The bacterial EfeO-type cupredoxin-like domain-containing protein poses a mixed chemical problem: strands bearing aliphatic and aromatic side chains lie beside polar and charged loops. An antibody must cover the nonpolar surface without stranding the hydrogen-bonding groups around it. All structures and outcomes here are model predictions, untested by experiment.

Target sequence: MLGSDGDGTGSGETVHLNIPANASDRLAKGRDVPQIPDRITGTVGDTLLIRNRDRSTQVVAGYPISPGQTLRIPLNRAGNYETTCTAHADDSIEMVISE

Starting antibody Fv: VH: QVQLVQSGAEVKKPGASVKVSCKASGYTFDAYPIHWVRQAPGQGLEWIGEFFALFDAANYNEKFKSKATMTVDTSTNTAYMELSSLRSEDTAVYYCASGIYSKSAGYFYYWGQGTLVTVSS VL: DIQMTQSPSSLSASVGDRVTITCSASSSISSVYWYQQKPGKAPKLLIYDTSKLQSGVPSRFSGSGSGTDYTFTISSLQPEDIATYYCQQAFDNYITFGQGTKVEIK

The two are predicted to dock like this:
């Protein structure tokens, strides 16, 4: 429990991203993983929550995410970024964080 | 071409501080974490922590939380690690390494050349 | 923390021999990375994501494993393979290295 204002009231949203169990099978066939967007959008104060249900390590937003891992990333900094996403055939994803 | 170029060797006395720099080029610095790893003479590799400018966030190895402070300057694409309250046991080569991961370059493919920090009376 | 224990700590083998290094994790992980380090040099990534060969690395190097037990193999040892080898894990974005395995030629 954080301070008196920290209990989610007026706080940012949770942005969910789920890597499906068939992600590596699709990528091995040269296909995109449609559950993973080309662009993640958010606002400073949001939390990006990534869950890897695939059986291979996937990299999203520059972080390697092991099979079964859930990773929470606070979006503390506004900007437009291109970073690694192995769940895409072109190995990249755009991050757009407003405010 | 990705490069990580570190500052030169330092000699310090016990109790002093040192700040090691790591200048990145050839990629979008803000979009990937930068890691710090040390190696004492004749010893193995120890991970100190990572800083990810995109998220303005540090993640430290517990062993180094009170020893090391990692920062970045995104205007110069330079990562810094400051070591405080130096002891002789902190004598080591300190490396920066990039967290870039792609189809053609695995995790920790790009390393700086290392910075020797010697702590002696 | 997940501890990585390499075995052996050192070995001596002849040119052409198959060399095997193991790495055991203190709890289940999903992937490891293998590095070669020569004196005075930064580590060089050889194998990533357990079994993927880094671009430019000779095919005599390979990796395998799952769960807690991982293996790095040099199928035919060459004189230039004299180095110290490290395994590394990154589960939960917390990184630990094995203590290293020094490989020498007989």
């Amino acid at each position: 429990m954080l301070g008196s204002d920290g209990d989610g009231t007026g706080s940012g949203e949770t942005v969910h991203l789920n890597i499906p169990a068939n992600a590596s099978d699709r990528l091995a066939k040269g296909r995109d993983v449609p559950q993973i967007p080309d662009r993640i959008t958010g606002t400073v104060g949001d939390t990006l929550l990534i869950r890897n249900r695939d059986r291979s390590t996937q990299v999203v937003a520059g972080y390697p995410i092991s099979p079964g891992q859930t990773l929470r990333i606070p979006l503390n900094r506004a900007g437009n970024y291109e970073t690694t996403c192995t769940a895409h055939a072109d190995d990249s994803i755009e991050m757009v964080i407003s405010e | 071409q990705v490069q990580l170029v570190q500052s030169g060797a330092e000699v310090k006395k016990p109790g002093a501080s040192v700040k090691v720099s790591c200048k990145a080029s050839g990629y979008t610095f803000d979009a990937y974490p930068i890691h710090w790893v040390r190696q004492a003479p004749g010893q193995g590799l120890e991970w100190i922590g990572e800083f990810f400018a995109l998220f303005d966030a540090a993640n430290y190895n517990e062993k180094f939380k009170s020893k090391a402070t990692m920062t970045v300057d995104t205007s110069t694409n330079t990562a810094y690690m400051e070591l405080s309250s130096l002891r002789s046991e902190d004598t080591a080569v300190y490396y920066c390494a990039s967290g870039i991961y792609s189809k053609s370059a695995g995790y920790f493919y790009y390393w700086g050349q290392g910075t020797l920090v010697t702590v002696s009376s | 923390d997940i501890q990585m224990t390499q075995s052996p700590s050192s070995l001596s083998a002849s040119v052409g021999d198959r060399v095997t290094i193991t790495c055991s994790a203190s709890s289940s992980i999903s992937s490891v990375y293998w590095y070669q380090q020569k004196p005075g040099k930064a580590p060089k990534l050889l194998i990533y994501d357990t079994s993927k060969l880094q671009s430019g690395v000779p095919s005599r190097f390979s990796g395998s494993g799952s769960g807690t037990d991982y293996t790095f193999t040099i199928s035919s040892l060459q004189p230039e393979d004299i180095a110290t080898y490290y395994c590394q894990q990154a589960f939960d974005n917390y990184i630990t290295f094995g203590q290293g395995t020094k490989v020498e030629i007989k």

Numbering is sequential along each chain. Each design is built on and compared with the template, the best sequence so far.

## Design 1

Heavy-chain G99E/Y101N in CDR-H3, with light-chain D49Q in CDR-L2, is predicted to bind far worse. In the template, heavy-chain Y101 lies against target V59, T84 and T86, while the other two positions only graze the target. Asparagine cannot cover as much surface, a plausible cost, but the variant has no reliable pose.

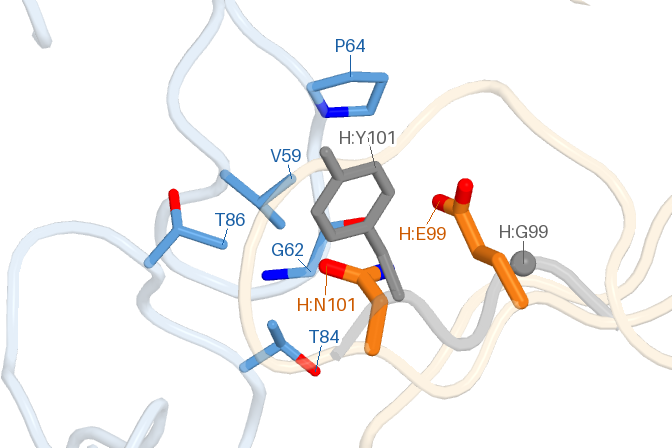
Heavy-chain G99E/Y101N overlaid on the template pose near target V59, G62, T84 and T86, with old side chains gray, new ones orange and target residues blue. Throughout, dashed lines are the polar contacts of just the one model drawn; some don't hold up in repeat predictions, and the text doesn't count them.

## Design 2

With heavy-chain F52Y/L54E/S102R, predicted affinity falls steeply. In CDR-H2, the original F52 meets target A61 and Y63, and L54 meets target Y81; S102 in CDR-H3 is peripheral. A charge replacing leucine beside an aromatic ring may be unfavorable, though the new contacts are uncertain.

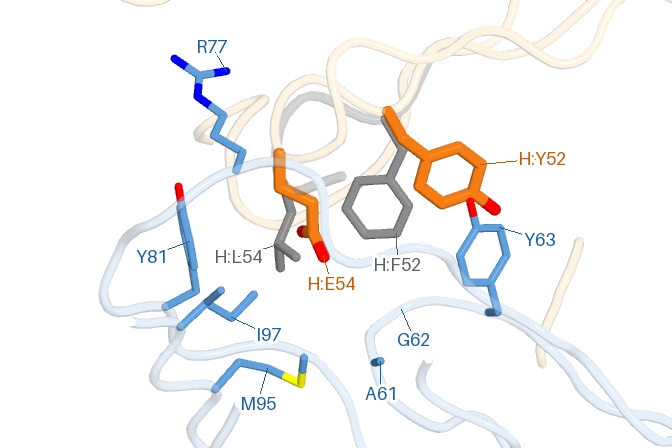
Heavy-chain F52Y/L54E overlaid on the template pose near target A61, Y63 and Y81.

## Design 3

Heavy-chain L54F/D56E/S102N is predicted to bind worse. It enlarges the CDR-H2 side chains touching target Y81 and R77 while keeping their character. Shape may therefore matter too, but the pose is too doubtful to confirm this.

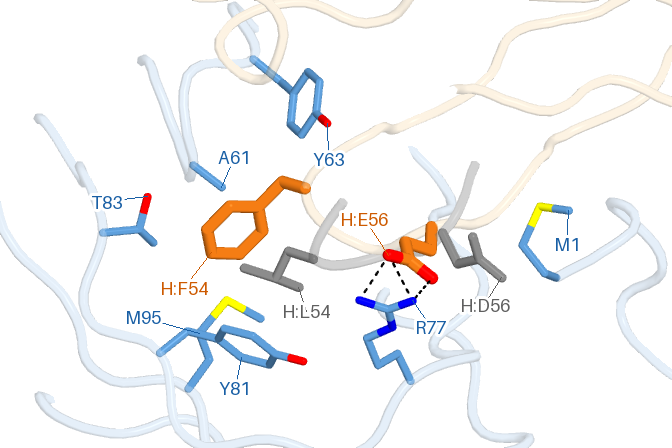
Heavy-chain L54F/D56E near target R77 and Y81.

## Design 4

Predicted affinity drops sharply for heavy-chain F52W with light-chain S31R. Tryptophan may crowd target A61 and Y63, and arginine replaces a CDR-L1 serine that hydrogen-bonds to target T57. No dependable pose separates these possibilities.

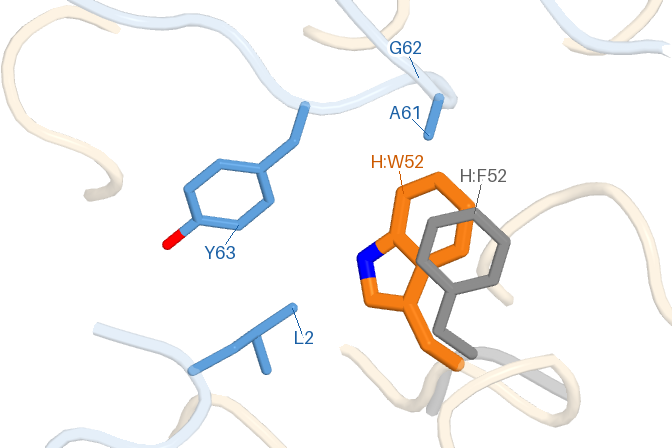
Heavy-chain F52W near target A61, G62 and Y63.

## Design 5

Heavy-chain L54W/K103W is predicted to bind much worse. Bulky rings replace the leucine against target Y81 and the CDR-H3 lysine beside target D91. Crowding or losing a positive charge near that acid could be responsible; the model cannot place the complex with confidence.

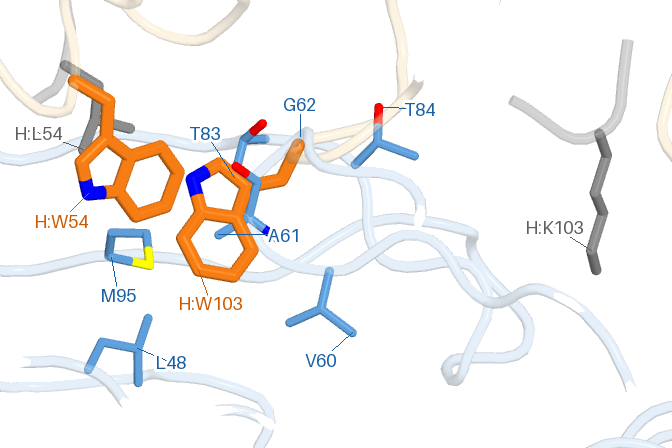
Heavy-chain L54W/K103W overlaid on the template pose near target A61, T83, T84 and M95.

## Design 6

For heavy-chain D30R with light-chain D49F, predicted affinity falls a long way. The CDR-H1 aspartate rests against target Y81, and reversing its charge might repel nearby target R77. The light-chain aspartate only brushes target T57. Neither replacement has trustworthy modelled contacts.

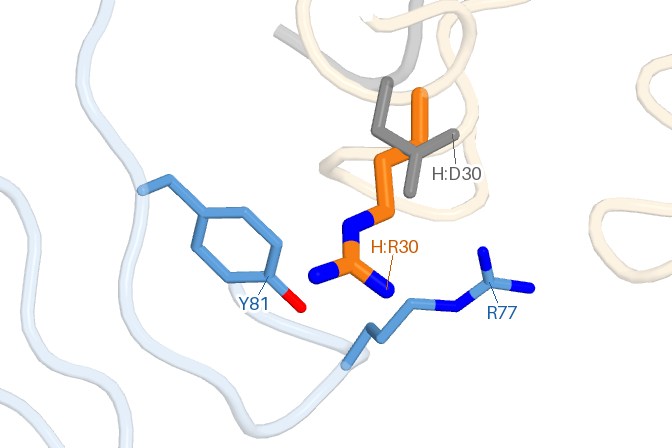
Heavy-chain D30R near target R77 and Y81.

## Design 7

Heavy-chain F52H with light-chain D92N is predicted to bind better. Histidine keeps phenylalanine's contact with target Y63 and adds a hydrogen bond to the target A61 backbone, suggesting that a compact, polar ring suits this spot. In CDR-L3, N92 only skims target Q69 and T70. The effects are not separated, and both substitutions enter the template.

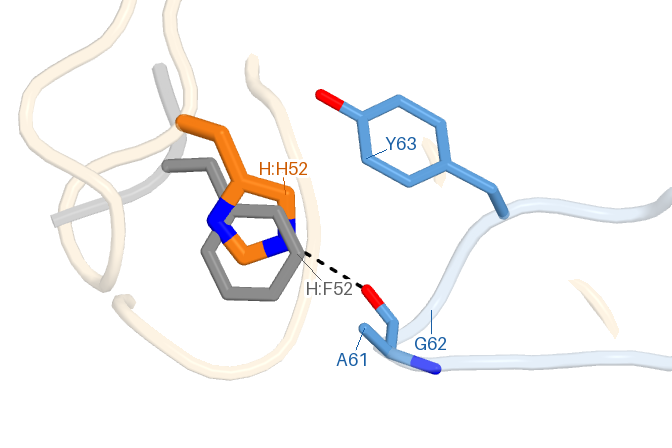
Heavy-chain F52H near target A61, G62 and Y63.

## Design 8

Predicted affinity falls markedly with heavy-chain F55V and light-chain S30D. In CDR-H2, F55 fills a hydrophobic patch formed by target A61, Y63, I73, L75 and M95. Valine instead touches target P74, and the pose shifts. Light-chain D30 in CDR-L1 hydrogen-bonds to target S66, apparently too little compensation for vacating the patch.

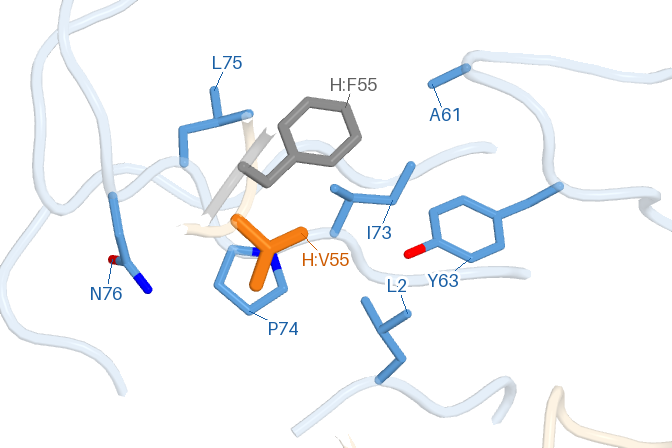
Heavy-chain F55V near target A61, Y63, I73, P74 and L75.

## Design 9

Heavy-chain L54G/F55Y/Y107D is predicted to bind far worse. Glycine gives up close contact with target Y81 and a backbone hydrogen bond to target R77. Tyrosine retains target A61, I73 and L75 but loses Y63 and M95, perhaps because its hydroxyl suits the patch poorly. In CDR-H3, D107 still touches target P64, now setting a charge against a nonpolar ring.

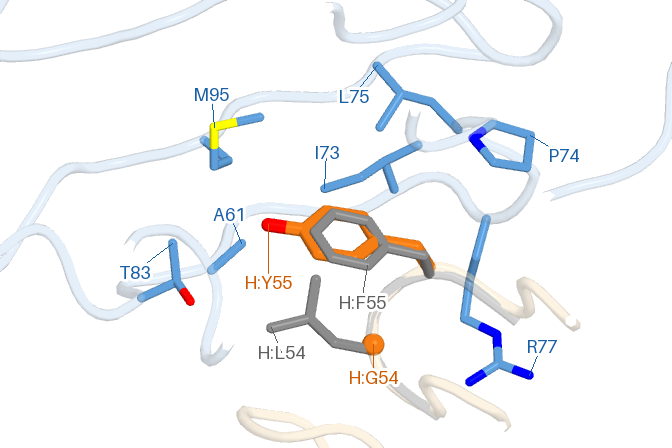
Heavy-chain L54G/F55Y near target A61, I73, L75, R77 and M95.

## Design 10

With heavy-chain A57Q and light-chain D49T, predicted affinity falls. The CDR-H2 glutamine keeps alanine's contact with target P74 and adds a hydrogen bond to target N76. However, light-chain position 49 loses the hydrogen bond it makes to target T57 in this template, and light-chain N93 leaves target Y63. These losses may outweigh the gain.

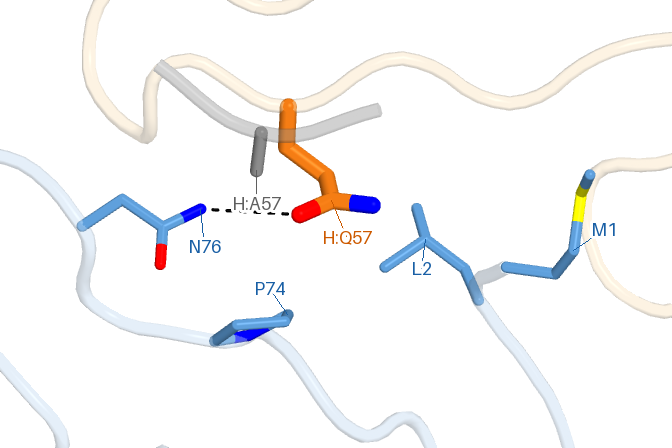
Heavy-chain A57Q near target P74 and N76.

## Design 11

Heavy-chain A53E with light-chain N93V is predicted to bind worse. In CDR-H2, E53 and D56 both gain salt bridges to target R77. Yet the CDR-L3 valine keeps only target Y63, losing L71, and heavy-chain Y101 parts from target V59. Exposed salt bridges often contribute little because water competes for the charges, which may apply here.

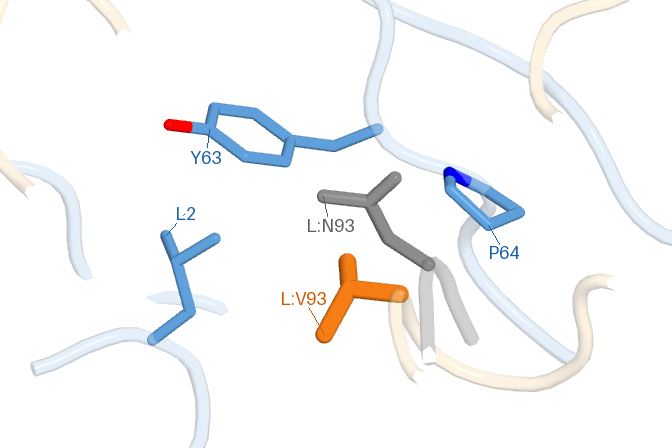
Light-chain N93V near target Y63 and P64, with the old binder laid onto the new pose.

## Design 12

Predicted affinity rises with heavy-chain A105S and light-chain F91T/N93T. In CDR-L3, T93 preserves contact with both target Y63 and L71, while T91 largely withdraws from target Q69. Heavy-chain position 105 in CDR-H3 has no lasting target contact before or after, but nearby K103 gains a salt bridge to target D91. The cause may be indirect. All three substitutions join the template.

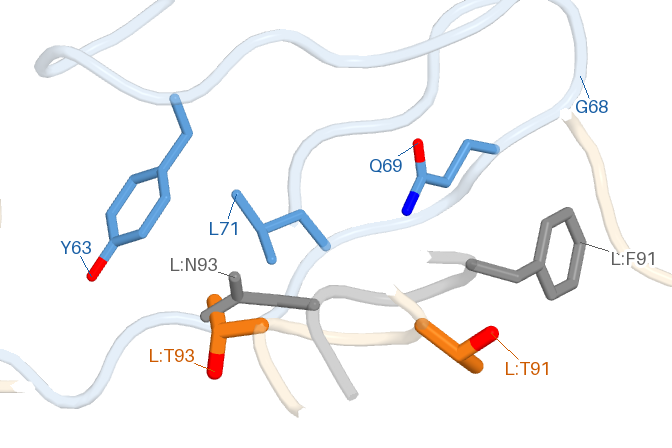
Light-chain F91T/N93T near target Y63, Q69 and L71.

## Design 13

Heavy-chain A57G/Y101L is predicted to bind worse. Glycine lets go of target P74. Leucine keeps none of tyrosine's contacts with target V59, T84, T86 and D91, including a hydrogen bond to D91, and heavy-chain Y32 loses its bond to target T84. Hydrophobicity alone seems unable to replace tyrosine's reach and hydroxyl.

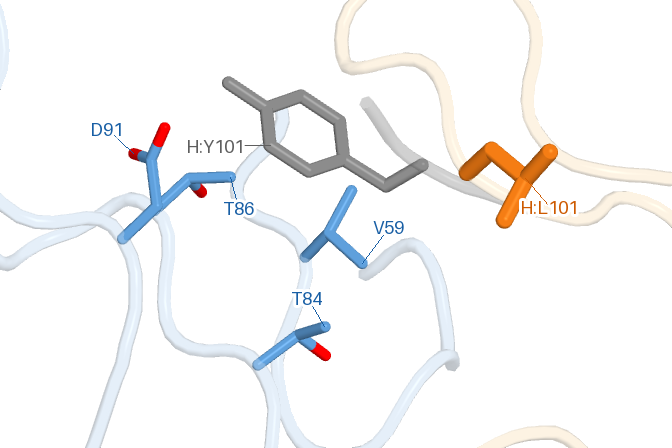
Heavy-chain Y101L near target V59, T84, T86 and D91.

## Design 14

Heavy-chain G99A/Y107L leaves predicted affinity about unchanged. Alanine reaches target P64, and leucine keeps P64 while adding target V59. Elsewhere, contacts are both gained and lost, including heavy-chain E50's with target Y63. This nonpolar edge appears to tolerate aliphatic side chains, and the template stays as it is.

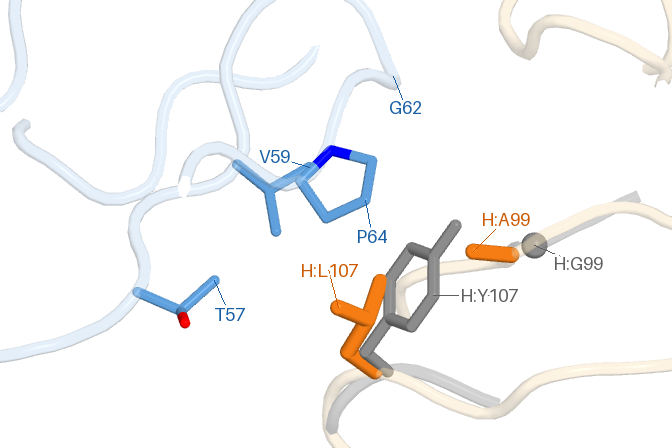
Heavy-chain G99A/Y107L near target V59, G62 and P64.

## Design 15

Predicted affinity falls heavily for heavy-chain A31R/A53S/F55E. Glutamate hydrogen-bonds to target Y63 and still touches I73, but abandons A61, L75 and M95 as the pose shifts. In CDR-H1, R31 gains a backbone hydrogen bond to target T83 while Y32 loses its bond to T84; S53 remains marginal. Putting a charge at the hydrophobic patch is the likeliest cost.

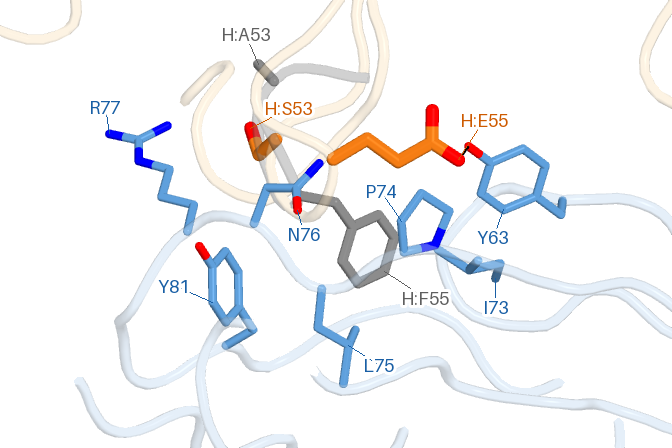
Heavy-chain A53S/F55E near target Y63, I73, L75 and R77.

## Design 16

Heavy-chain I34V/A57V is predicted to bind better. V57 keeps the contact with target P74, offering its ring more nonpolar surface than alanine does. Position 34 in CDR-H1 has no persistent target contact, but neighboring D30 and A31 gain hydrogen bonds to target Y81 and T83, although some contacts elsewhere disappear. A subtle loop adjustment may contribute. Both substitutions are kept.

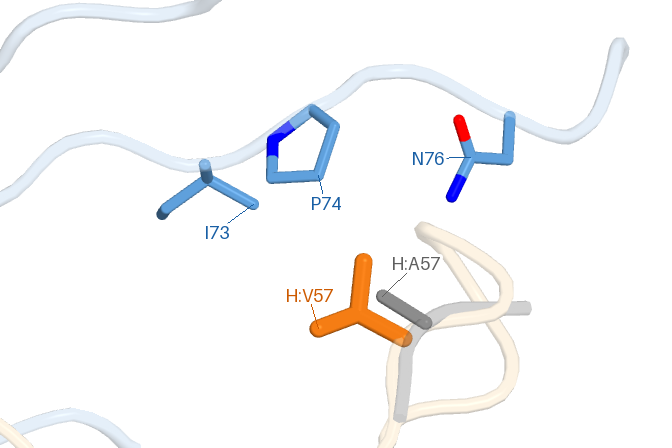
Heavy-chain A57V near target I73, P74 and N76.

## What the predictions favor

Design 16 is the best overall, with a confidently modelled interface and predicted binding far better than the starting antibody's. It carries heavy-chain I34V/F52H/A57V/A105S and light-chain F91T/D92N/N93T.

Final sequence: VH: QVQLVQSGAEVKKPGASVKVSCKASGYTFDAYPVHWVRQAPGQGLEWIGEFHALFDVANYNEKFKSKATMTVDTSTNTAYMELSSLRSEDTAVYYCASGIYSKSSGYFYYWGQGTLVTVSS VL: DIQMTQSPSSLSASVGDRVTITCSASSSISSVYWYQQKPGKAPKLLIYDTSKLQSGVPSRFSGSGSGTDYTFTISSLQPEDIATYYCQQATNTYITFGQGTKVEIK

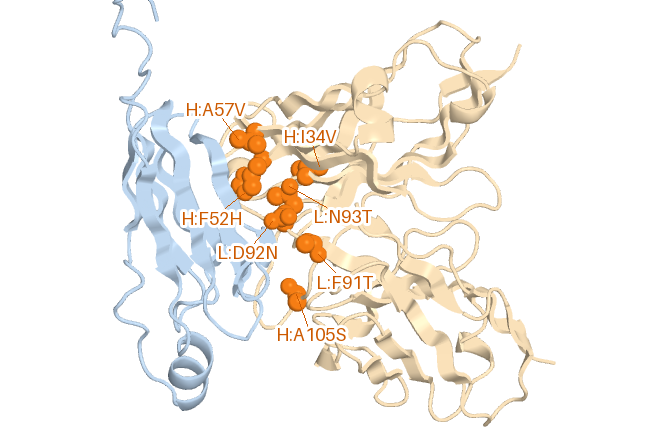
The final complex, with the target pale blue, the antibody pale orange and side chains that differ from the start shown as orange spheres.

Every design changes several positions, so single-residue preferences remain inferences. The predictions favor a nonpolar CDR-H2 core: heavy-chain F55 in the patch of target A61, Y63, I73, L75 and M95, L54 against target Y81, and a modest hydrophobic residue such as V57 on target P74. Beside it, they favor a compact hydrogen-bonding ring, heavy-chain H52, at target A61 and Y63.

Around that core, the modelled interface relies on heavy-chain Y101 and Y32 along target V59 and T84, acidic heavy-chain D30 near target R77, and heavy-chain K103 beside target D91. Small, polar light-chain T93 spans target Y63 and L71.

The predictions argue against replacing heavy-chain L54, F55 or Y101, enlarging the ring at heavy-chain position 52, removing light-chain D49, or trading nonpolar contact for an extra hydrogen bond or salt bridge.